# Swaps in a nanobody designed against FliS

The target is the flagellar secretion chaperone FliS from Pseudomonadota.

Target sequence: MNSIARAAAYDDMATNSIVMGSSSHGLITLLFEELDNSLKAAEFFLDNQDLANTRKSVTKASRVLAGLQGSLDFDKGGELAVNLAELYRFCIKELIKVTSIADKEVVTGVRGLISPIHRAWNDMPETYKR

Starting nanobody, numbered sequentially along the chain: QVQLQESGGGLVQAGGSLRLSCATSTHLSDRYLMAWFRQAPGKEREFVAVLILGPGFTDYANSVKNRFTISRDNAKNTVYLQMNSLKPEDTAVYYCAAGRIGGGYYDPEKYDNWGQGTQVTVSS

Folding the sequences together gives this model.
Amino acid sequence: MNSIARAAAYDDMATNSIVMGSSSHGLITLLFEELDNSLKAAEFFLDNQDLANTRKSVTKASRVLAGLQGSLDFDKGGELAVNLAELYRFCIKELIKVTSIADKEVVTGVRGLISPIHRAWNDMPETYKR
Amino acid sequence: QVQLQESGGGLVQAGGSLRLSCATSTHLSDRYLMAWFRQAPGKEREFVAVLILGPGFTDYANSVKNRFTISRDNAKNTVYLQMNSLKPEDTAVYYCAAGRIGGGYYDPEKYDNWGQGTQVTVSS
Repeated sequence: MNSIARAAAYDDMATNSIVMGSSSHGLITLLFEELDNSLKAAEFFLDNQDLANTRKSVTKASRVLAGLQGSLDFDKGGELAVNLAELYRFCIKELIKVTSIADKEVVTGVRGLISPIHRAWNDMPETYKR
Repeated sequence: QVQLQESGGGLVQAGGSLRLSCATSTHLSDRYLMAWFRQAPGKEREFVAVLILGPGFTDYANSVKNRFTISRDNAKNTVYLQMNSLKPEDTAVYYCAAGRIGGGYYDPEKYDNWGQGTQVTVSS
């Protein structure tokens, strides 16, 4: 994959390791993986009109997002931590709507918002991974 | 279909400031992104800044970080790009764009709605 326009916040992922300073890189990586898996499962269950498992998957995704939000270090992360916290809070609010109305577009939208953050976390130089 | 209209472009000396506006034809919900892109002659359209309306999340291209600020006036259906410390390299047609969440916000192909552009020229 050649150069793709990258946002400045993601280019500062060394700063992002500081933003998540209370948790190891590996633990945060697992949270992102669980989030992605839960959102994929929600999309699958929505496609199959399985509302009970949709709600379970969305609820798990919301809990994982709260975990990511709770791992932010606002003292060291500054504006980036605030920016991410508001994004995670918005994603949780959007996912709550799926528990009432089966709307795959909401889940796909949340995946689109999270995916570049997850990628930037994974692409962090090894010197900043714990 | 939402319509976008840019304004505020013009000629400015290096080091100067300019404020672009992007008015939307209707109120956009919290599930929208608003972005600015720019295109210099002979170059591809490049990402400048994004505002995700719901969370107020913002991000910027590295080339404009700390010089440009994207913001919104909720009451006026208008998104702004404040451009400070302008350089000749910032000369381009600036486009605002609107899209729904669900794709990479730095990729112009993900945006459904575009303004016609406003010229910004920075003289040395």

Every structure here, and every judgment of whether a swap helps or harms binding, is computed rather than measured.

Step 1. The predicted binding verdict on Tyr106Leu, in the binder's CDR3, is that it improves. The tyrosine hydrogen-bonds to target Arg119, whereas the leucine only brushes target Ala5. Losing a hydrogen bond does not explain a gain, so the cause is unclear. Leu106 enters the parent sequence.

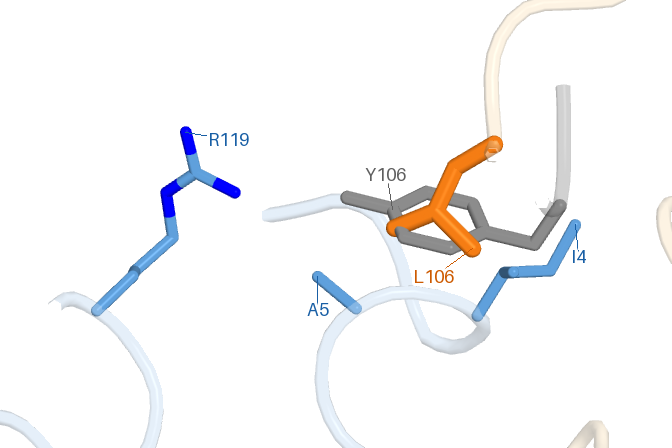
Tyr106Leu beside target Ile4, Ala5 and Arg119, with the old side chain gray, the new one orange and target residues blue. These views use one predicted model apiece and draw its polar contacts as dashes; a bond that most other predictions lack is treated as absent in the text.

Step 2. The computed affinity with Phe57Ala + Thr58Ser, in CDR2, falls far below that of the parent sequence. In the parent, Phe57 packs against target Asn83, Leu87 and Ile117, and the backbone of Thr58 hydrogen-bonds to Asn83. The variant cannot be placed reliably on FliS. Serine retains that backbone, so suspicion falls on the lost ring, though this step cannot separate the swaps. Both are dropped.

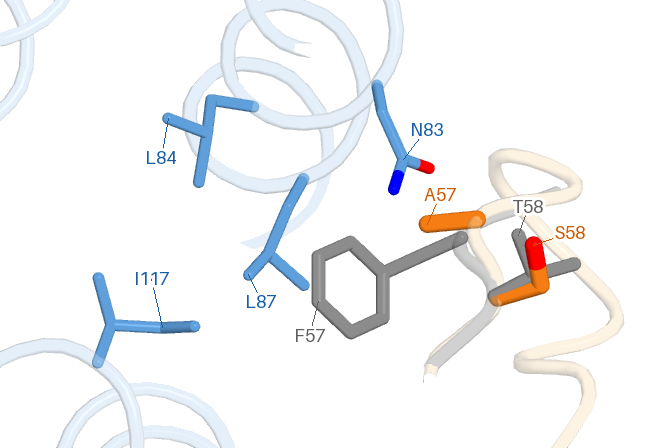
Phe57Ala + Thr58Ser laid onto the parent's pose, near target Asn83, Leu84, Leu87 and Ile117.

Step 3. Gly102Gln, in CDR3, is predicted to be a wash. Glycine and glutamine alike only graze target Thr108 and Gly109, while binder Ile52 loses its packing on target Leu113. The amide appears to find room but no partner. The parent stands.

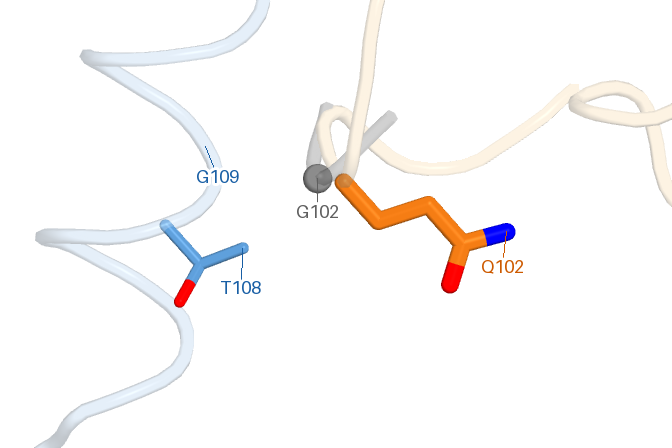
Gly102Gln beside target Thr108 and Gly109.

Step 4. With Phe57Thr, predicted binding suffers badly. The ring's packing on target Asn83, Leu87 and Ile117 gives way to an uncertain placement of the whole binder. This swap acts alone, so position 57 matters in itself. Threonine, like alanine, is probably too small to cover this largely hydrophobic patch. Phe57 stays.

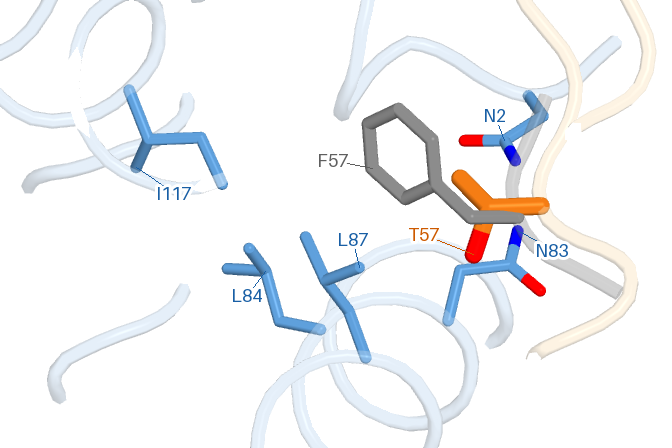
Phe57Thr with target Asn2, Asn83, Leu84, Leu87 and Ile117.

Step 5. For Gly103Ser, in CDR3, the computed verdict is that binding holds about steady. The glycine lies lightly against target Gly112, and the serine makes no lasting contact. Little seems to be lost or gained, and the parent keeps its glycine.

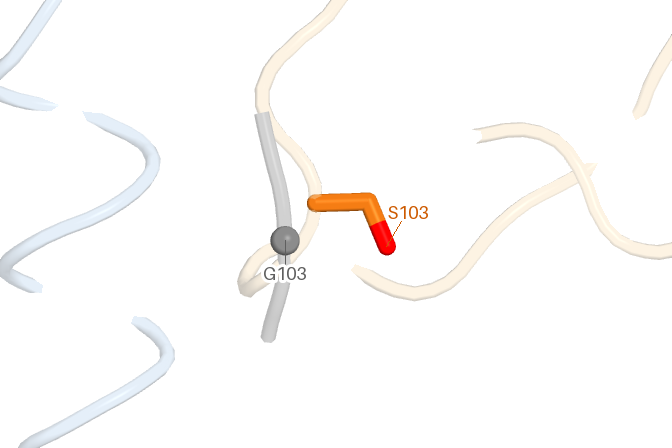
Gly103Ser, with no target residue close enough to draw.

Step 6. The predicted affinity conferred by Gly102Asp trails that of the parent. Contact with target Thr108 and Gly109 remains marginal. Since neutral glutamine is tolerated here, an unpaired negative charge may be the cost, although the contacts do not show this. The swap is not kept.

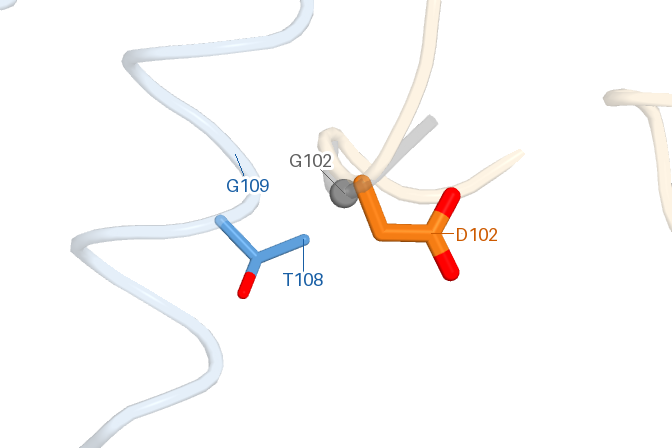
Gly102Asp beside target Thr108 and Gly109.

Step 7. Gly56Ala, in CDR2, is likely a setback for binding. Both residues just skim target Asn83, so contacts offer no explanation. Glycine allows backbone angles that strain other residues, and the loop may need these beside Phe57. Gly56 remains.

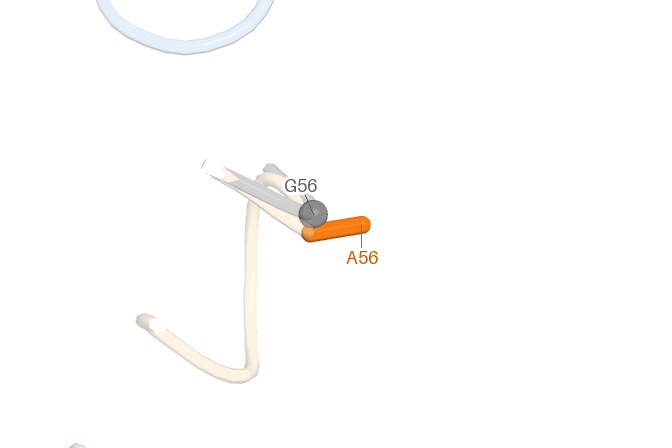
Gly56Ala, with no target residue within drawing range.

Step 8. As for Gly54Trp + Gly102Gln, modelled binding suffers severely. In the parent, CDR2's Gly54 grazes target Phe90 and Gly102 grazes target Thr108 and Gly109; the variant has no dependable binding position. Gln102 alone changes little in step 3, which points to the tryptophan, perhaps too bulky for the space beside Phe90. Neither is adopted.

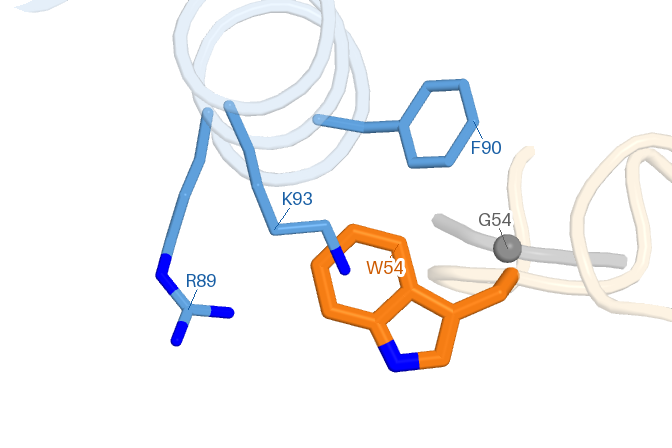
Gly54Trp laid onto the parent's pose, near target Arg89, Phe90 and Lys93.

Step 9. The verdict on Gly102Asp + Gly104Tyr, both in CDR3, is improved predicted binding. Where Gly104 only brushes target Gly112, Tyr104 hydrogen-bonds to target Ser115 and packs on Ser115 and Pro116. Position 102 shifts its faint contact from target Thr108 and Gly109 to Gly112 and Leu113. Binder Gly103 gains backbone hydrogen bonds to target Tyr10 and Gly112, binder Tyr105 trades target Pro116 for Tyr10, and binder Ile101 leaves target Gly109. Because Asp102 alone fares worse, the tyrosine probably drives the gain, though the two may cooperate. Both join the parent.

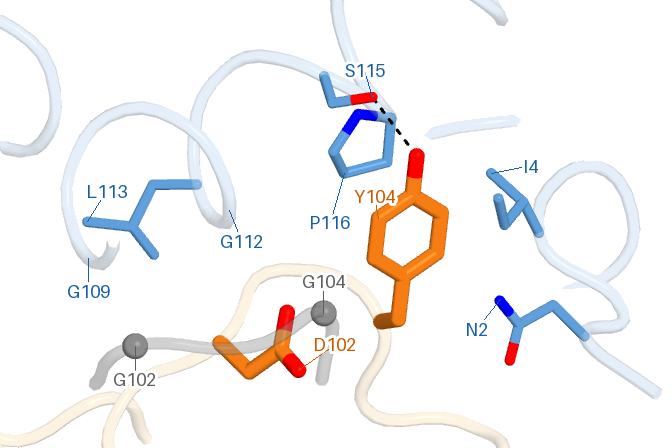
Gly104Tyr + Gly102Asp near target Gly109, Gly112, Leu113, Ser115 and Pro116.

Step 10. The computed affinity with Pro108Ala, in CDR3, is below the parent's. Neither residue touches FliS consistently, so any effect is presumably indirect. Proline restricts the backbone and may help hold the loop in shape. Pro108 is retained.

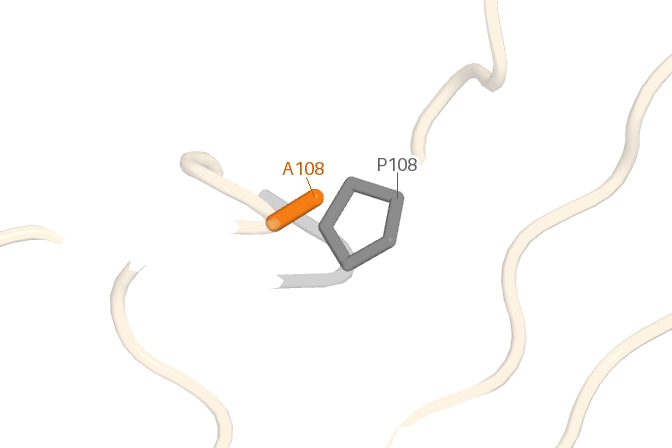
Pro108Ala, with no target residue near enough to show.

Step 11. Gly56Gln + Gly103Asn is predicted to be a major setback. In the parent, Gly56 skims target Asn83, and the Gly103 backbone hydrogen-bonds to target Tyr10 and Gly112. The variant settles into no trustworthy pose. Either swap could be responsible: position 56 already resists alanine, and position 103, tolerant of serine earlier, now lies closer to the target. Both glycines stay.

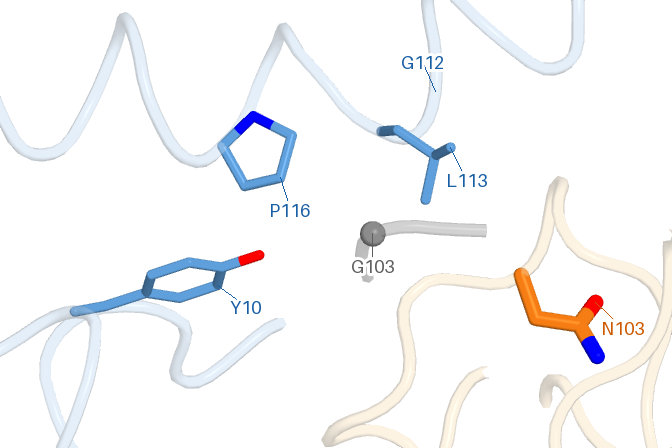
Gly103Asn laid onto the parent's pose, near target Tyr10, Gly112, Leu113 and Pro116.

Step 12. On the matter of Ile52Val + Tyr104Glu, predicted binding improves. In CDR2, valine packs on target Leu113 just as isoleucine does. Glu104 keeps the hydrogen bond and packing with target Ser115, gives up Pro116, and forms a salt bridge with target Arg119. Binder Pro55, Phe57 and Ile101 gain packing on target Glu86, Ile117 and Gly109 respectively, while the Gly103 hydrogen bonds and Tyr105's contact with target Tyr10 disappear. The charge pairing is a plausible cause, but neither swap is tested alone. Both are carried forward.

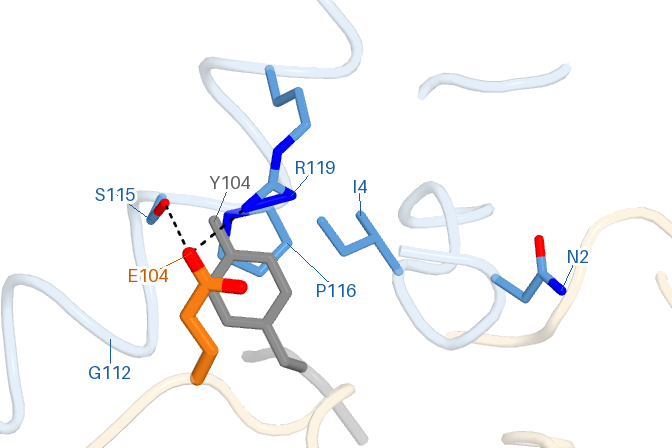
Tyr104Glu near target Gly112, Ser115, Pro116 and Arg119.

Step 13. The computed verdict on Phe57Asn + Asp59Trp, in CDR2, is much worse binding. The parent's Phe57 covers target Asn83, Leu87 and Ile117, while Asp59 packs on target Ala7 and Ala9 and hydrogen-bonds to the backbone of Ala8 and Ala9. No reliable complex emerges for the variant. Asparagine lacks the hydrophobic ring and tryptophan lacks the carboxylate that accepts those bonds, so either loss might suffice. The parent is unchanged.

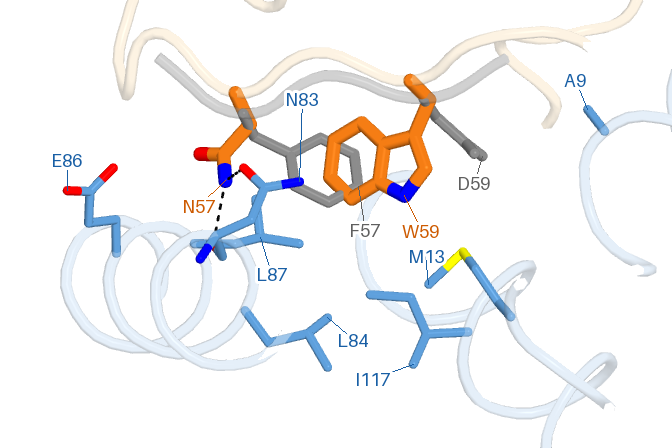
Phe57Asn + Asp59Trp near target Ala9, Asn83, Leu87 and Ile117.

Step 14. The affinity expected from Gly54Ser trails the parent's by a wide margin. Serine grazes target Phe90 as glycine does, but binder Val52, Pro55 and Asp59 lose their packing on target Leu113, Leu87 and Ala7 respectively. Even a small side chain seems to unseat CDR2, which also fits the tryptophan result. Gly54 stays.

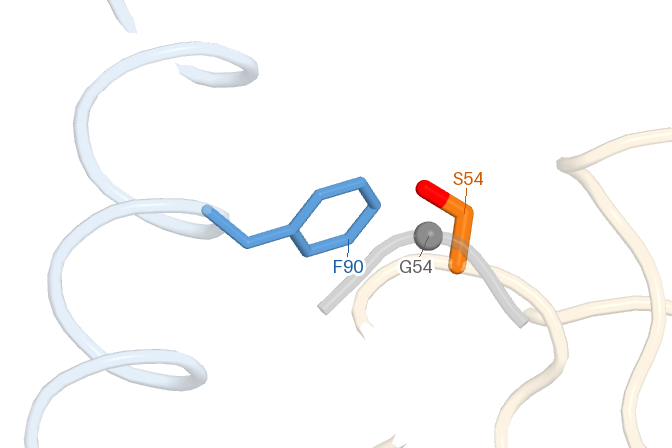
Gly54Ser beside target Phe90.

Step 15. Leu33Met, in CDR1, is likely an improvement in binding. Leucine just reaches target Leu113, methionine makes no persistent contact, and binder Leu106 loses packing on target Ala5 and Arg6. These changes do not account for the gain. Met33 enters the parent.

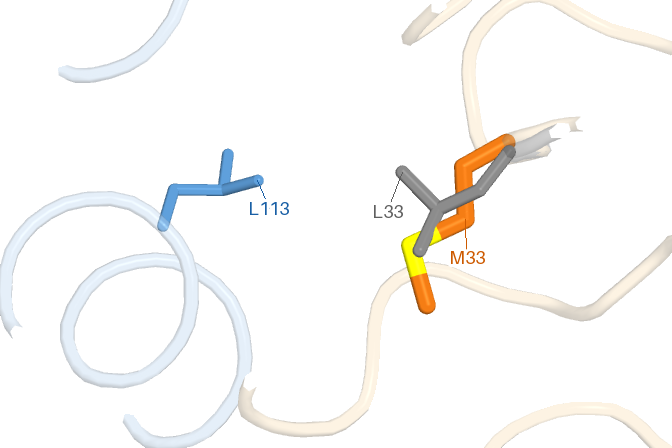
Leu33Met near target Leu113.

Step 16. With Asp30Ser + Tyr105Leu, predicted binding suffers greatly. In the parent, CDR1's Asp30 only skims target Phe90, while CDR3's Tyr105 packs on target Leu113 and Pro116. The variant's position on FliS is uncertain. Losing the broad aromatic face is the likelier cause, but the swaps are not separated. Both are discarded.

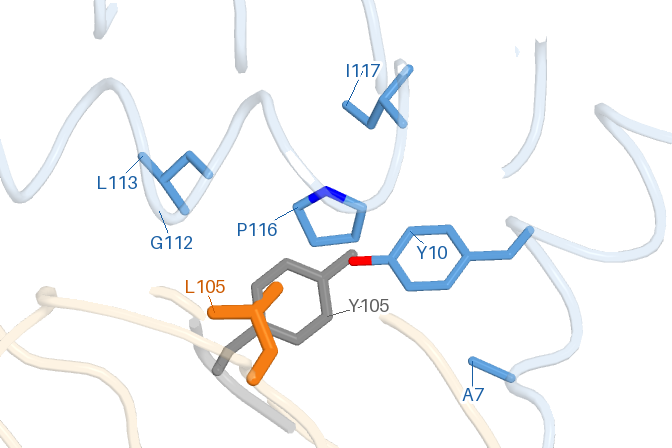
Tyr105Leu laid onto the parent's pose, near target Tyr10, Leu113, Pro116 and Ile117.

The best design is the parent left by step 15, carrying Leu33Met + Ile52Val + Gly102Asp + Gly104Glu + Tyr106Leu. It is predicted to bind far better than the starting nanobody, with a confidently modelled interface.

Final sequence: QVQLQESGGGLVQAGGSLRLSCATSTHLSDRYMMAWFRQAPGKEREFVAVLVLGPGFTDYANSVKNRFTISRDNAKNTVYLQMNSLKPEDTAVYYCAAGRIDGEYLDPEKYDNWGQGTQVTVSS

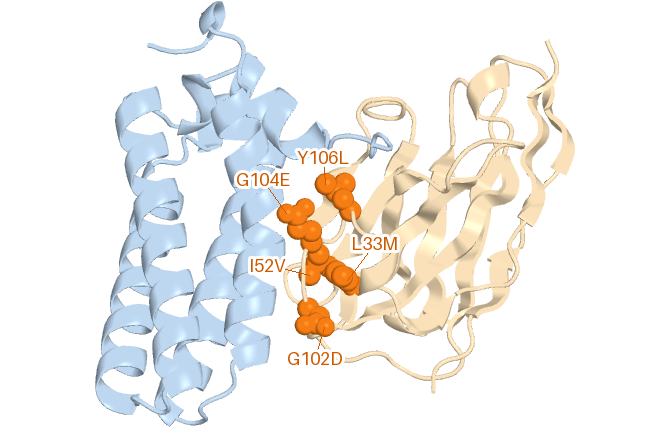
The final complex, with FliS pale blue, the binder pale orange and side chains that differ from the start as orange spheres.

The predictions favor a binder that covers the hydrophobic helical surface of FliS formed by Leu87, Phe90, Leu113, Pro116 and Ile117. Binder Phe57 is the best-supported anchor, and Val52, Pro55, Ile101, Tyr105 and Leu106 supply further nonpolar or aromatic packing.

Around this patch, the models favor complementary charges: binder Arg31 with target Glu94 and Asp103, Arg100 with target Glu105, Lys65 with target Asp12, and Glu104 with target Arg119. Binder Asp59, Tyr60 and Asn62 hold the target's N-terminal segment through hydrogen bonds. Most of these pairings are untested by swaps.

The predictions also favor keeping the binder's loop-shaping Gly54, Gly56 and Pro108. They argue against small or polar residues at 57, against Asp102 without a change at 104 and, less certainly, against replacing Asp59 or Tyr105.